# Reviewing an antibody Fv against a CsoR family regulator

The binder covers a helical surface on a CsoR family transcriptional regulator from Selenomonadaceae. One stretch runs from charged and polar side chains to a flatter patch of small and nonpolar residues, and a second stretch adds a polar edge.

Target sequence: MPREIQGTAHEHVMPDGTVVSHSHGHTHSHAQTEQVLRRIANVIGHMHGISNMVKEGRDCSDVLIQLSAVNASLRKLKVMILKDHVEHCVVDAIREGDTRTINKLNDALDKMME

Starting Fv: VH: EVKLVESGGGLVKPGGSLKLSCAASGFTDDDGPMSWVRQTADKRLEWVASILAGGLTYYSGSVKGRFTISRDIARNILYLQMSSLRSEDTAMYYCARPNLDDTPTYYWGQGTLVTVSA VL: DVVVTQTPLSLPVSLGDQASISCRSSQSVDPDLPPNLLEWYLQKPGQSPKLLIYKVSNRASGVPDRFSGSGSGTDFTLKISRVEAEDLGVYYCFQDYFYRLTFGGGTKLEIK

Co-folded model of the target and the binder:
Amino acid sequence: MPREIQGTAHEHVMPDGTVVSHSHGHTHSHAQTEQVLRRIANVIGHMHGISNMVKEGRDCSDVLIQLSAVNASLRKLKVMILKDHVEHCVVDAIREGDTRTINKLNDALDKMME
Amino acid sequence: EVKLVESGGGLVKPGGSLKLSCAASGFTDDDGPMSWVRQTADKRLEWVASILAGGLTYYSGSVKGRFTISRDIARNILYLQMSSLRSEDTAMYYCARPNLDDTPTYYWGQGTLVTVSA
Amino acid sequence: DVVVTQTPLSLPVSLGDQASISCRSSQSVDPDLPPNLLEWYLQKPGQSPKLLIYKVSNRASGVPDRFSGSGSGTDFTLKISRVEAEDLGVYYCFQDYFYRLTFGGGTKLEIK
Repeated sequence: MPREIQGTAHEHVMPDGTVVSHSHGHTHSHAQTEQVLRRIANVIGHMHGISNMVKEGRDCSDVLIQLSAVNASLRKLKVMILKDHVEHCVVDAIREGDTRTINKLNDALDKMME
Repeated sequence: EVKLVESGGGLVKPGGSLKLSCAASGFTDDDGPMSWVRQTADKRLEWVASILAGGLTYYSGSVKGRFTISRDIARNILYLQMSSLRSEDTAMYYCARPNLDDTPTYYWGQGTLVTVSA
Repeated sequence: DVVVTQTPLSLPVSLGDQASISCRSSQSVDPDLPPNLLEWYLQKPGQSPKLLIYKVSNRASGVPDRFSGSGSGTDFTLKISRVEAEDLGVYYCFQDYFYRLTFGGGTKLEIK
């Protein structure tokens, strides 16, 4: 399904004959909207639990442990969003025929395979 | 492949104890939320308990004070320690884990049967 | 605790009939506010529950378009426009309220 929330989706025929449906713009990092929203949901649910712990008078150290777990979940979410953004920037560069970006990607892949 | 496999069910007398296990594999997030859900003979589904990252736990009112949910993150095993068992605890016990990335929204195991009978 | 009330508990139908199942929750459900997992499941004999509808109205992969979910707030409905033999079984509505999971009592869809 096209991602009209994040931008305008187009079908594009690549020079090799393949057909690509693609949204334009950096808001593409949110084309994974359902996945990001579910991970945000996990954080909100955890914070709701922490709020209840505070209301119940739970020990301060227990609350801090839970807050640290939420911080870890947020770091994972940030990494996921960043990786998606980087991936979409690379796809956009390839779709537009920027051989310098493709060569840099190939160089990085070669180094990872060493 | 994502897989949840429950074990530890059996026949136990009222007032007895039993510990259930759920082995999880194929997950990349080893500290994600997990839950126990049970199904009684009349096919009613009842949530039992949940555990979140960092060890935060929730219990249904029907089991609070009698059951303890826990896990071994390194071995990726979820536990349910059941104590003071009653006949109404007789059920098929499933473990469940949310899928934060896609559908299905929850993964379920095949269940383990607990029978509480004199 | 959240209470989810499902009606009817038994729904006898003829093949080709429309079926409608209602679900009411004591806790308001916002399909756009995570973690809001108002869902519908079908369980066939000897199987685990299988997801039909998630986020109130979204069909899971492989679910025919004769299944539709609707509702908001505390009141939700599952409709089957033309019941087929493969649709028989027990239907559950399900609410995940911040990892406190609640199921409706189930609706047995069966042939008259």

All structures and binding effects here are computed estimates that await experimental testing. Numbering is sequential along each chain. Binder residues are marked VH or VL, and unmarked residues belong to the target. The parent in each trial is the best design so far.

## 1. CDR-H3 and CDR-L1

Following VH Leu100Phe + VL Pro35Leu, the target is predicted to be bound about as well as by the parent. VH Phe100 keeps the leucine's packing on Arg39 and Asn42 and also reaches Arg38. VL Leu35 stays on Ala41 and Gly45 but leaves Ile44, and VH Asp29 loses its salt bridge to Lys76. Gains and losses may cancel, and the parent stays.

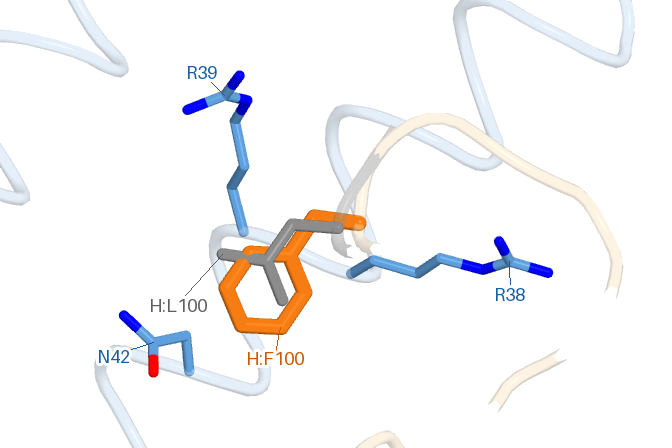
VH Leu100Phe beside Arg38, Arg39 and Asn42, with the old side chain gray, the new one orange and target residues blue. Only one of the repeated predictions is pictured each time, with dashes for its possible hydrogen bonds; some don't hold up in repeat predictions, and the text doesn't count them.

## 2. CDR-H2 and CDR-H3

VH Gly55Ile + VH Asp102Glu brings a predicted loss in binding. The original residues only graze Gln66 and Arg38, respectively, and the variant has no reliable pose. A branched side chain in place of glycine could strain the loop, but the contacts offer no explanation. Neither swap is kept.

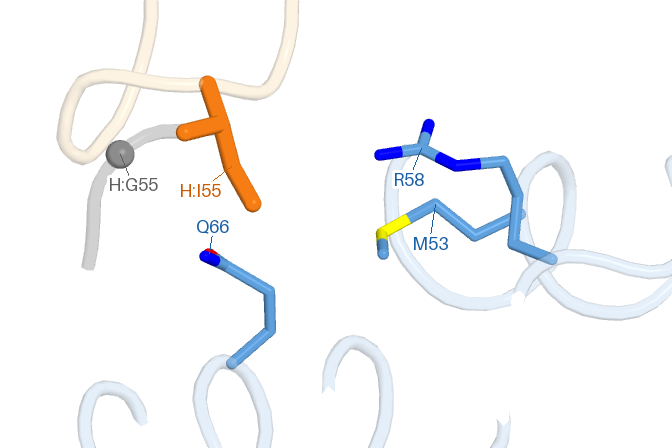
VH Gly55Ile with Met53, Arg58 and Gln66.

## 3. CDR-L1 and CDR-L3

With VL Pro34Gln + VL Phe98Tyr, modelled binding is essentially unaffected. VL Tyr98 rests on Ile44, Gly45 and His48 as the phenylalanine does, suggesting room for a hydroxyl. VL Gln34 only brushes Ala41, where the proline packs, and VH Asp31 loses its salt bridge to Lys76. The parent stands.

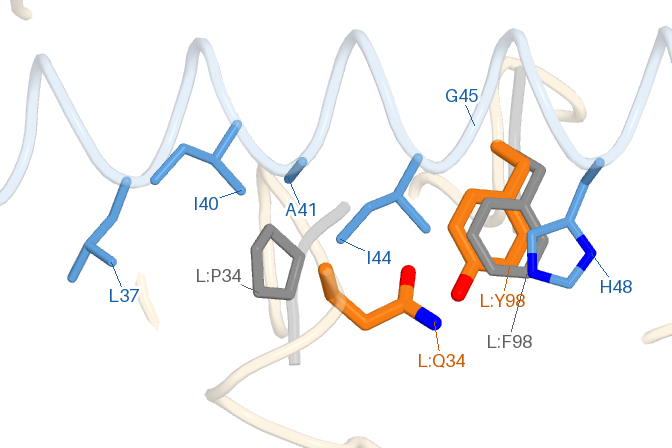
VL Pro34Gln + VL Phe98Tyr with Leu37, Ala41, Ile44, Gly45 and His48.

## 4. CDR-H2

Predicted binding after VH Ala53Tyr + VH Tyr58Leu is reduced. In the parent, the VH Ala53 backbone hydrogen-bonds to His46, and VH Tyr58 bonds to the backbone of Gly49. The variant has no dependable pose. Leucine cannot make that side-chain bond and the new tyrosine may crowd the helix, so either could be responsible. Both are dropped.

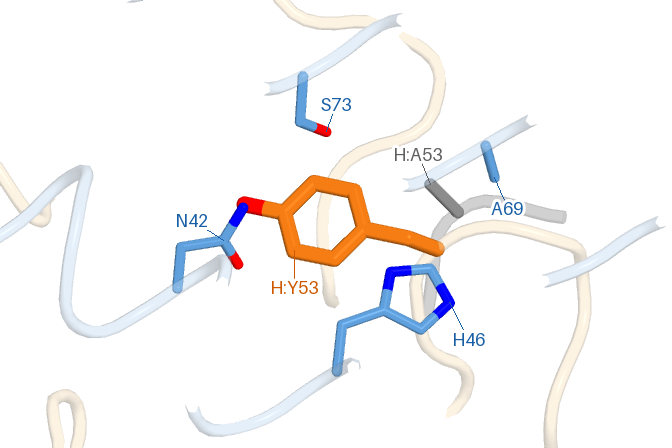
VH Ala53Tyr laid onto the parent's pose, near Asn42, His46, Ala69 and Ser73.

## 5. CDR-H2 and CDR-L1

What VH Leu56Asp + VL Pro35Leu does is weaken predicted binding. The parent's VH Leu56 lies on Gly49 and Met53, and VL Pro35 on Ala41, Ile44 and Gly45. No trustworthy pose emerges. Since VL Pro35Leu is tolerated in trial 1's pairing, suspicion falls on the aspartate, whose charge would suit a nonpolar patch poorly. The parent remains.

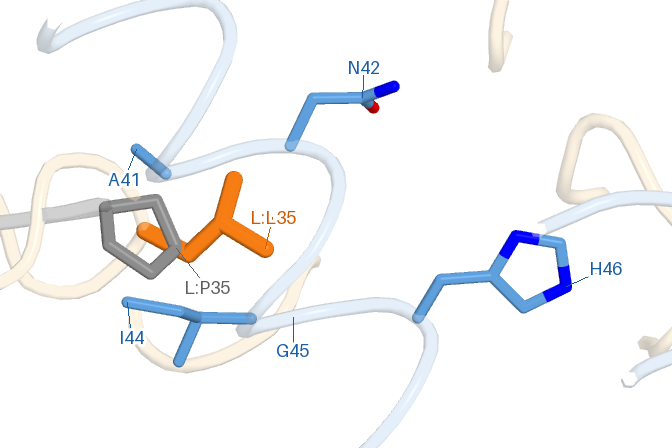
VL Pro35Leu overlaid on the parent's pose, with Ala41, Asn42, Ile44, Gly45 and His46.

## 6. CDR-L3

Following VL Tyr99His, the target is expected to be bound better than by the parent. The tyrosine packs on Asn42 and hydrogen-bonds to it. The histidine keeps the packing, bonds to the Asn42 backbone and also lies on Gly45. Nearby, VL Pro35 leaves Gly45, while VH Tyr58 gains packing on Gly49. The smaller polar ring probably fits closer to the helix, and this variant becomes the parent.

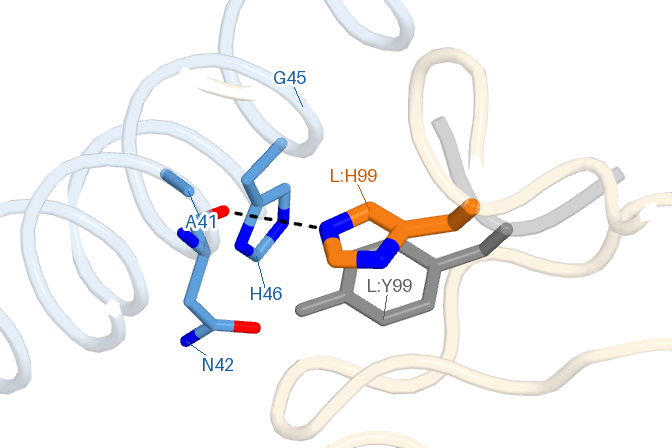
VL Tyr99His with Ala41, Asn42, Gly45 and His46.

## 7. CDR-H3 and CDR-L3

VH Tyr106Asp + VL His99Ile brings a large predicted loss, with no reliable pose. Isoleucine has neither the flat ring nor the polar atoms that VL His99 presents to Asn42 and Gly45. VH Tyr106 only skims Arg38, though it might support its own loop. The effects cannot be separated, and both swaps are discarded.

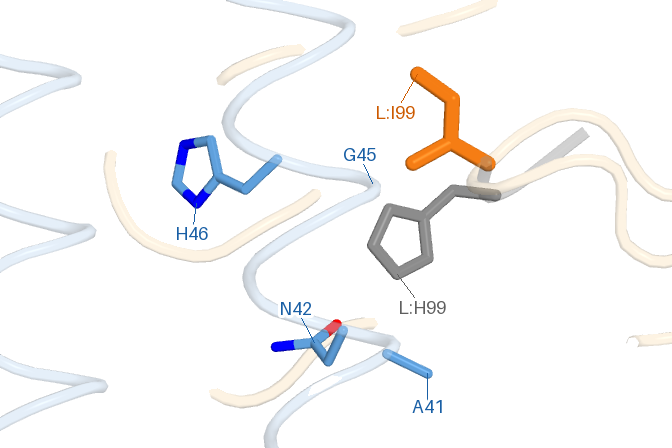
VL His99Ile with Ala41, Asn42, Gly45 and His46.

## 8. CDR-H2 and CDR-H3

With VH Gly54Ser + VH Thr103Gly, modelled binding is enhanced. VH Ser54 retains the glycine's backbone bond to Gln66 and adds hydroxyl bonds to His46 and Gln66, a natural role for a small polar side chain. VH Gly103 bonds to Arg38 through its backbone, whereas the threonine has no stable contact. The pose also shifts, taking VH Leu100 off Asn42, so neither swap earns sole credit. Both carry forward.

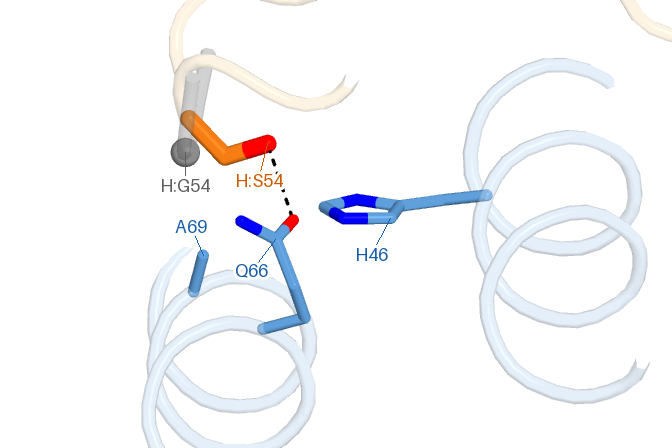
VH Gly54Ser with His46, Gln66 and Ala69.

## 9. CDR-H3 and CDR-L1

Predicted binding after VH Asp102Gly + VL Pro34Tyr is improved. In this parent, VH Asp102 packs on Ala31 and Glu34, placing like charges together. Glycine gives up that packing and presumably relieves the repulsion. VL Pro34 sits on Leu37 and Arg38, whereas the tyrosine covers Ala41, Ile44 and Gly45, a flat patch suited to a ring.

Elsewhere, VH Asp30 gains a salt bridge to Lys76 and VH Asp31 bonds to Asn42 and Ser73, while backbone bonds from CDR-H3 to Arg38 lapse. Either swap may drive the gain, and both join the parent.

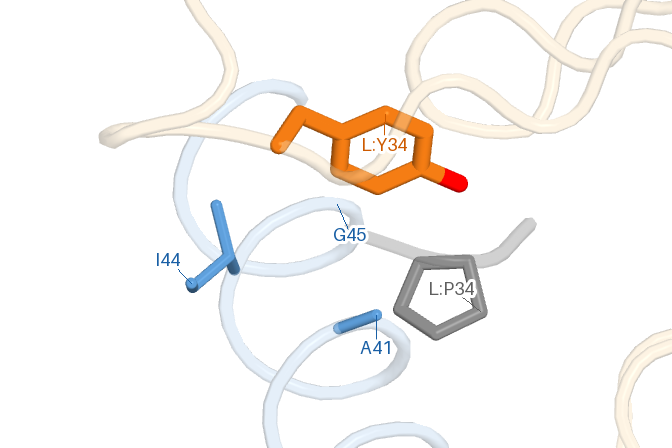
VL Pro34Tyr with Ala41, Ile44 and Gly45, the old binder laid onto the new pose.

## 10. CDR-H3 and CDR-L1

What VH Asn99Asp + VL Pro35Val does is leave predicted binding much as it was. VH Asp99 hardly reaches Arg38, and the asparagine has no lasting contact. VL Val35 adds Ile44 to the proline's packing on Ala41. VH Asp31 trades Asn42 and Ser73 for a salt bridge to Arg39. The exchange appears even, and the parent stays.

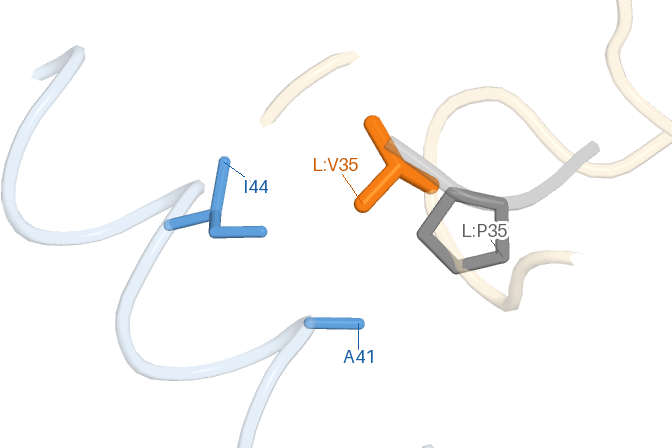
VL Pro35Val with Ala41 and Ile44.

## 11. CDR-H3 and CDR-L2

Following VH Asp101Gln + VL Lys55His, the target is predicted to be bound less well than by the parent. VH Gln101 still hydrogen-bonds to Gln35 but lacks the aspartate's salt bridge to Arg39. VL His55 loses the lysine's bridge to Glu34, and VH Asp31 parts from Lys76. New backbone bonds to Glu34 and Arg38 apparently cannot replace these charge pairs. Neither swap is kept.

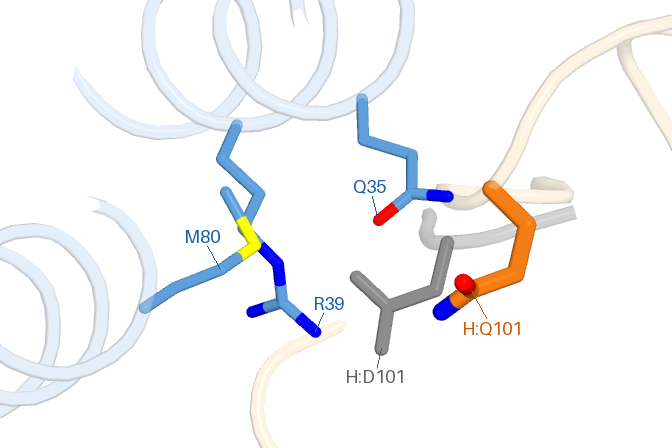
VH Asp101Gln with Gln35, Arg39 and Met80.

## 12. CDR-L3

VL Asp96Glu + VL Phe98Met makes no real difference to predicted binding. VL Glu96 preserves the salt bridge to Arg38, and VL Met98 covers Ile44, Gly45 and His48 like the ring it replaces. VH Asp31 again leaves Asn42 and Ser73 for Arg39. Charge and nonpolar bulk seem to matter more here than exact shape. The parent is retained.

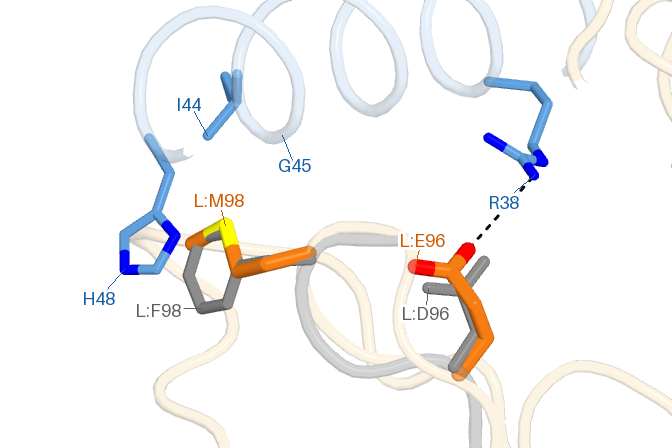
VL Asp96Glu + VL Phe98Met with Arg38, Ile44, Gly45 and His48.

## 13. CDR-H3

With VH Asp101Tyr, modelled binding is diminished. The ring packs on Gln35, but the aspartate's backbone bond to Gln35 and salt bridge to Arg39 disappear. VH Asp31 picks up Arg39 while leaving Asn42 and Ser73. As a lone swap, this is the clearest evidence that the position favors an acid. It is set aside.

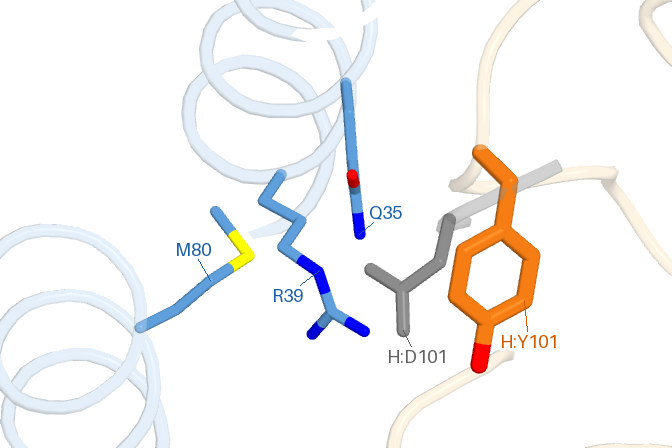
VH Asp101Tyr with Gln35, Arg39 and Met80.

## 14. CDR-H2 and CDR-H3

Predicted binding after VH Tyr58Arg + VH Asp101Gln is reduced. VH Tyr58 is by now only lightly against Gly45 and Gly49, and the arginine finds no stable partner. VH Gln101 again bonds to Gln35 without bridging to Arg39. That missing charge pair fits trials 11 and 13, although the arginine may contribute. The parent stands.

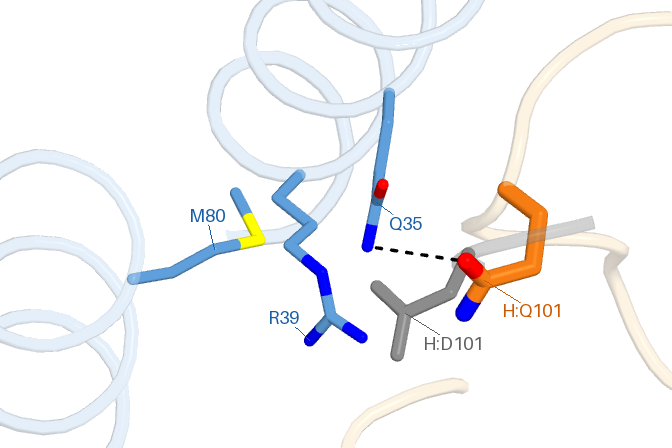
VH Asp101Gln with Gln35, Arg39 and Met80.

## 15. CDR-H1 and CDR-L1

What VH Asp30Ser + VL Tyr34Thr does is lower predicted binding. VH Ser30 gives up the salt bridge to Lys76, and VL Thr34 seems too short to cover Ala41, Ile44 and Gly45 as the tyrosine does. Neither new residue holds a target contact, so either loss could explain the drop. Both are discarded.

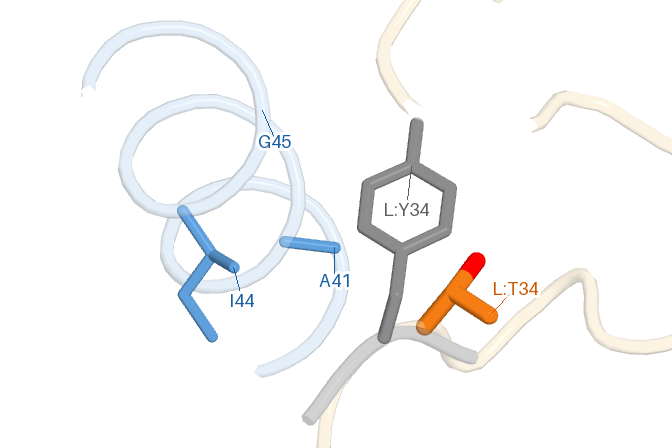
VL Tyr34Thr with Ala41, Ile44 and Gly45.

## 16. CDR-H1 and CDR-H3

Following VH Asp31Tyr + VH Asp101Tyr, the target is expected to be bound far worse than by the parent. VH Tyr101 again packs on Gln35 without the Arg39 bridge. VH Tyr31 merely grazes Lys76, losing the aspartate's salt bridge there and its bonds to Asn42 and Ser73. VH Asp30 releases Lys76 too. The fall exceeds trial 13's, suggesting that VH Asp31Tyr adds its own cost. The parent remains.

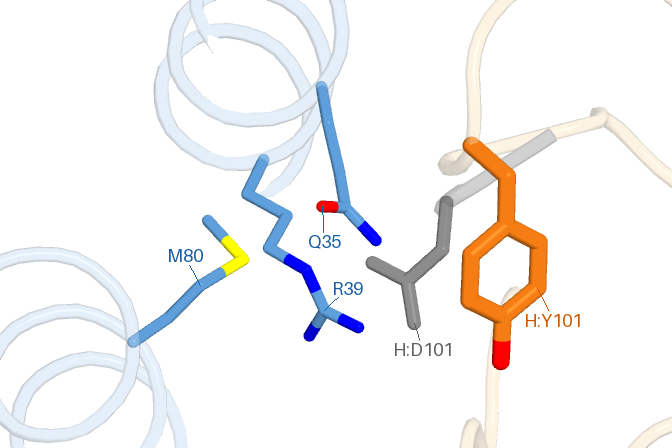
VH Asp101Tyr with Gln35, Arg39 and Met80.

## 17. CDR-H3 and CDR-L3

VH Gly103Tyr + VL His99Asp brings a large predicted loss. VH Tyr103 packs on and bonds to Glu34, where this parent's glycine has no persistent contact. VL Asp99 scarcely meets Asn42, giving up the histidine's hydrogen bond and its packing on Asn42 and Gly45. Together with trial 7, this points to losing the histidine, though neither trial isolates it. Both swaps are dropped.

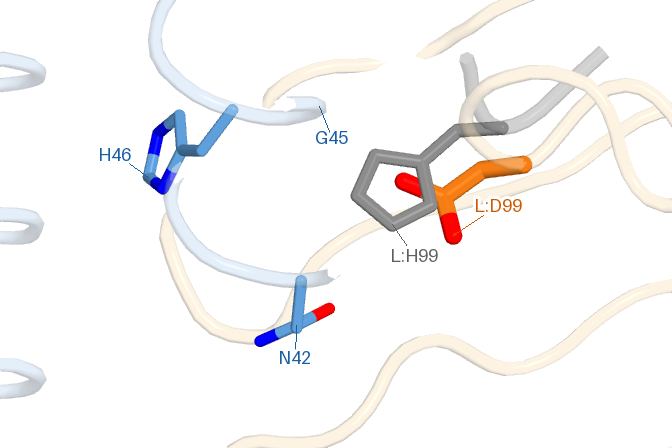
VL His99Asp with Asn42, Gly45 and His46.

## What the predictions favor

The best design comes from trial 9 and carries VH Gly54Ser + VH Asp102Gly + VH Thr103Gly + VL Pro34Tyr + VL Tyr99His. It is predicted to bind far better than the start, with moderate confidence in the modelled interface.

Final Fv: VH: EVKLVESGGGLVKPGGSLKLSCAASGFTDDDGPMSWVRQTADKRLEWVASILASGLTYYSGSVKGRFTISRDIARNILYLQMSSLRSEDTAMYYCARPNLDGGPTYYWGQGTLVTVSA VL: DVVVTQTPLSLPVSLGDQASISCRSSQSVDPDLYPNLLEWYLQKPGQSPKLLIYKVSNRASGVPDRFSGSGSGTDFTLKISRVEAEDLGVYYCFQDYFHRLTFGGGTKLEIK

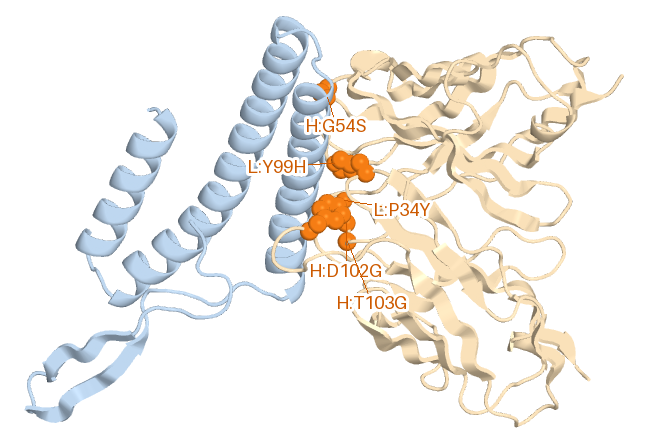
The final complex, with the target pale blue, the binder pale orange and side chains that differ from the start as orange spheres.

Around the charged rim, the predictions favor complementary partners: an acid at VH 101 for Arg39, acids at VH 30 and VH 31 for Lys76, and aspartate or glutamate at VL 96 for Arg38. VL Lys55 supplies the opposite charge for Glu34. Support is strongest for VH Asp101, since the others change only in pairs.

Along the helix, they favor histidine at VL 99 against Asn42 and Gly45, a broad ring at VL 34 over Ala41, Ile44 and Gly45, and nonpolar bulk at VL 98 reaching His48. VH Leu52 on His46, VH Leu56 on Met53 and VH Leu100 along Arg38 and Arg39 complete the packing. A small hydroxyl at VH 54 suits His46 and Gln66, and the glycines at VH 102 and VH 103 each arrive in a favorable pair.

The results argue against removing the acids that face Arg39 and Lys76 or putting isoleucine or aspartate at VL 99. More tentatively, avoid an acid beside Glu34, a charge against Met53, and added bulk at VH 53 or VH 55.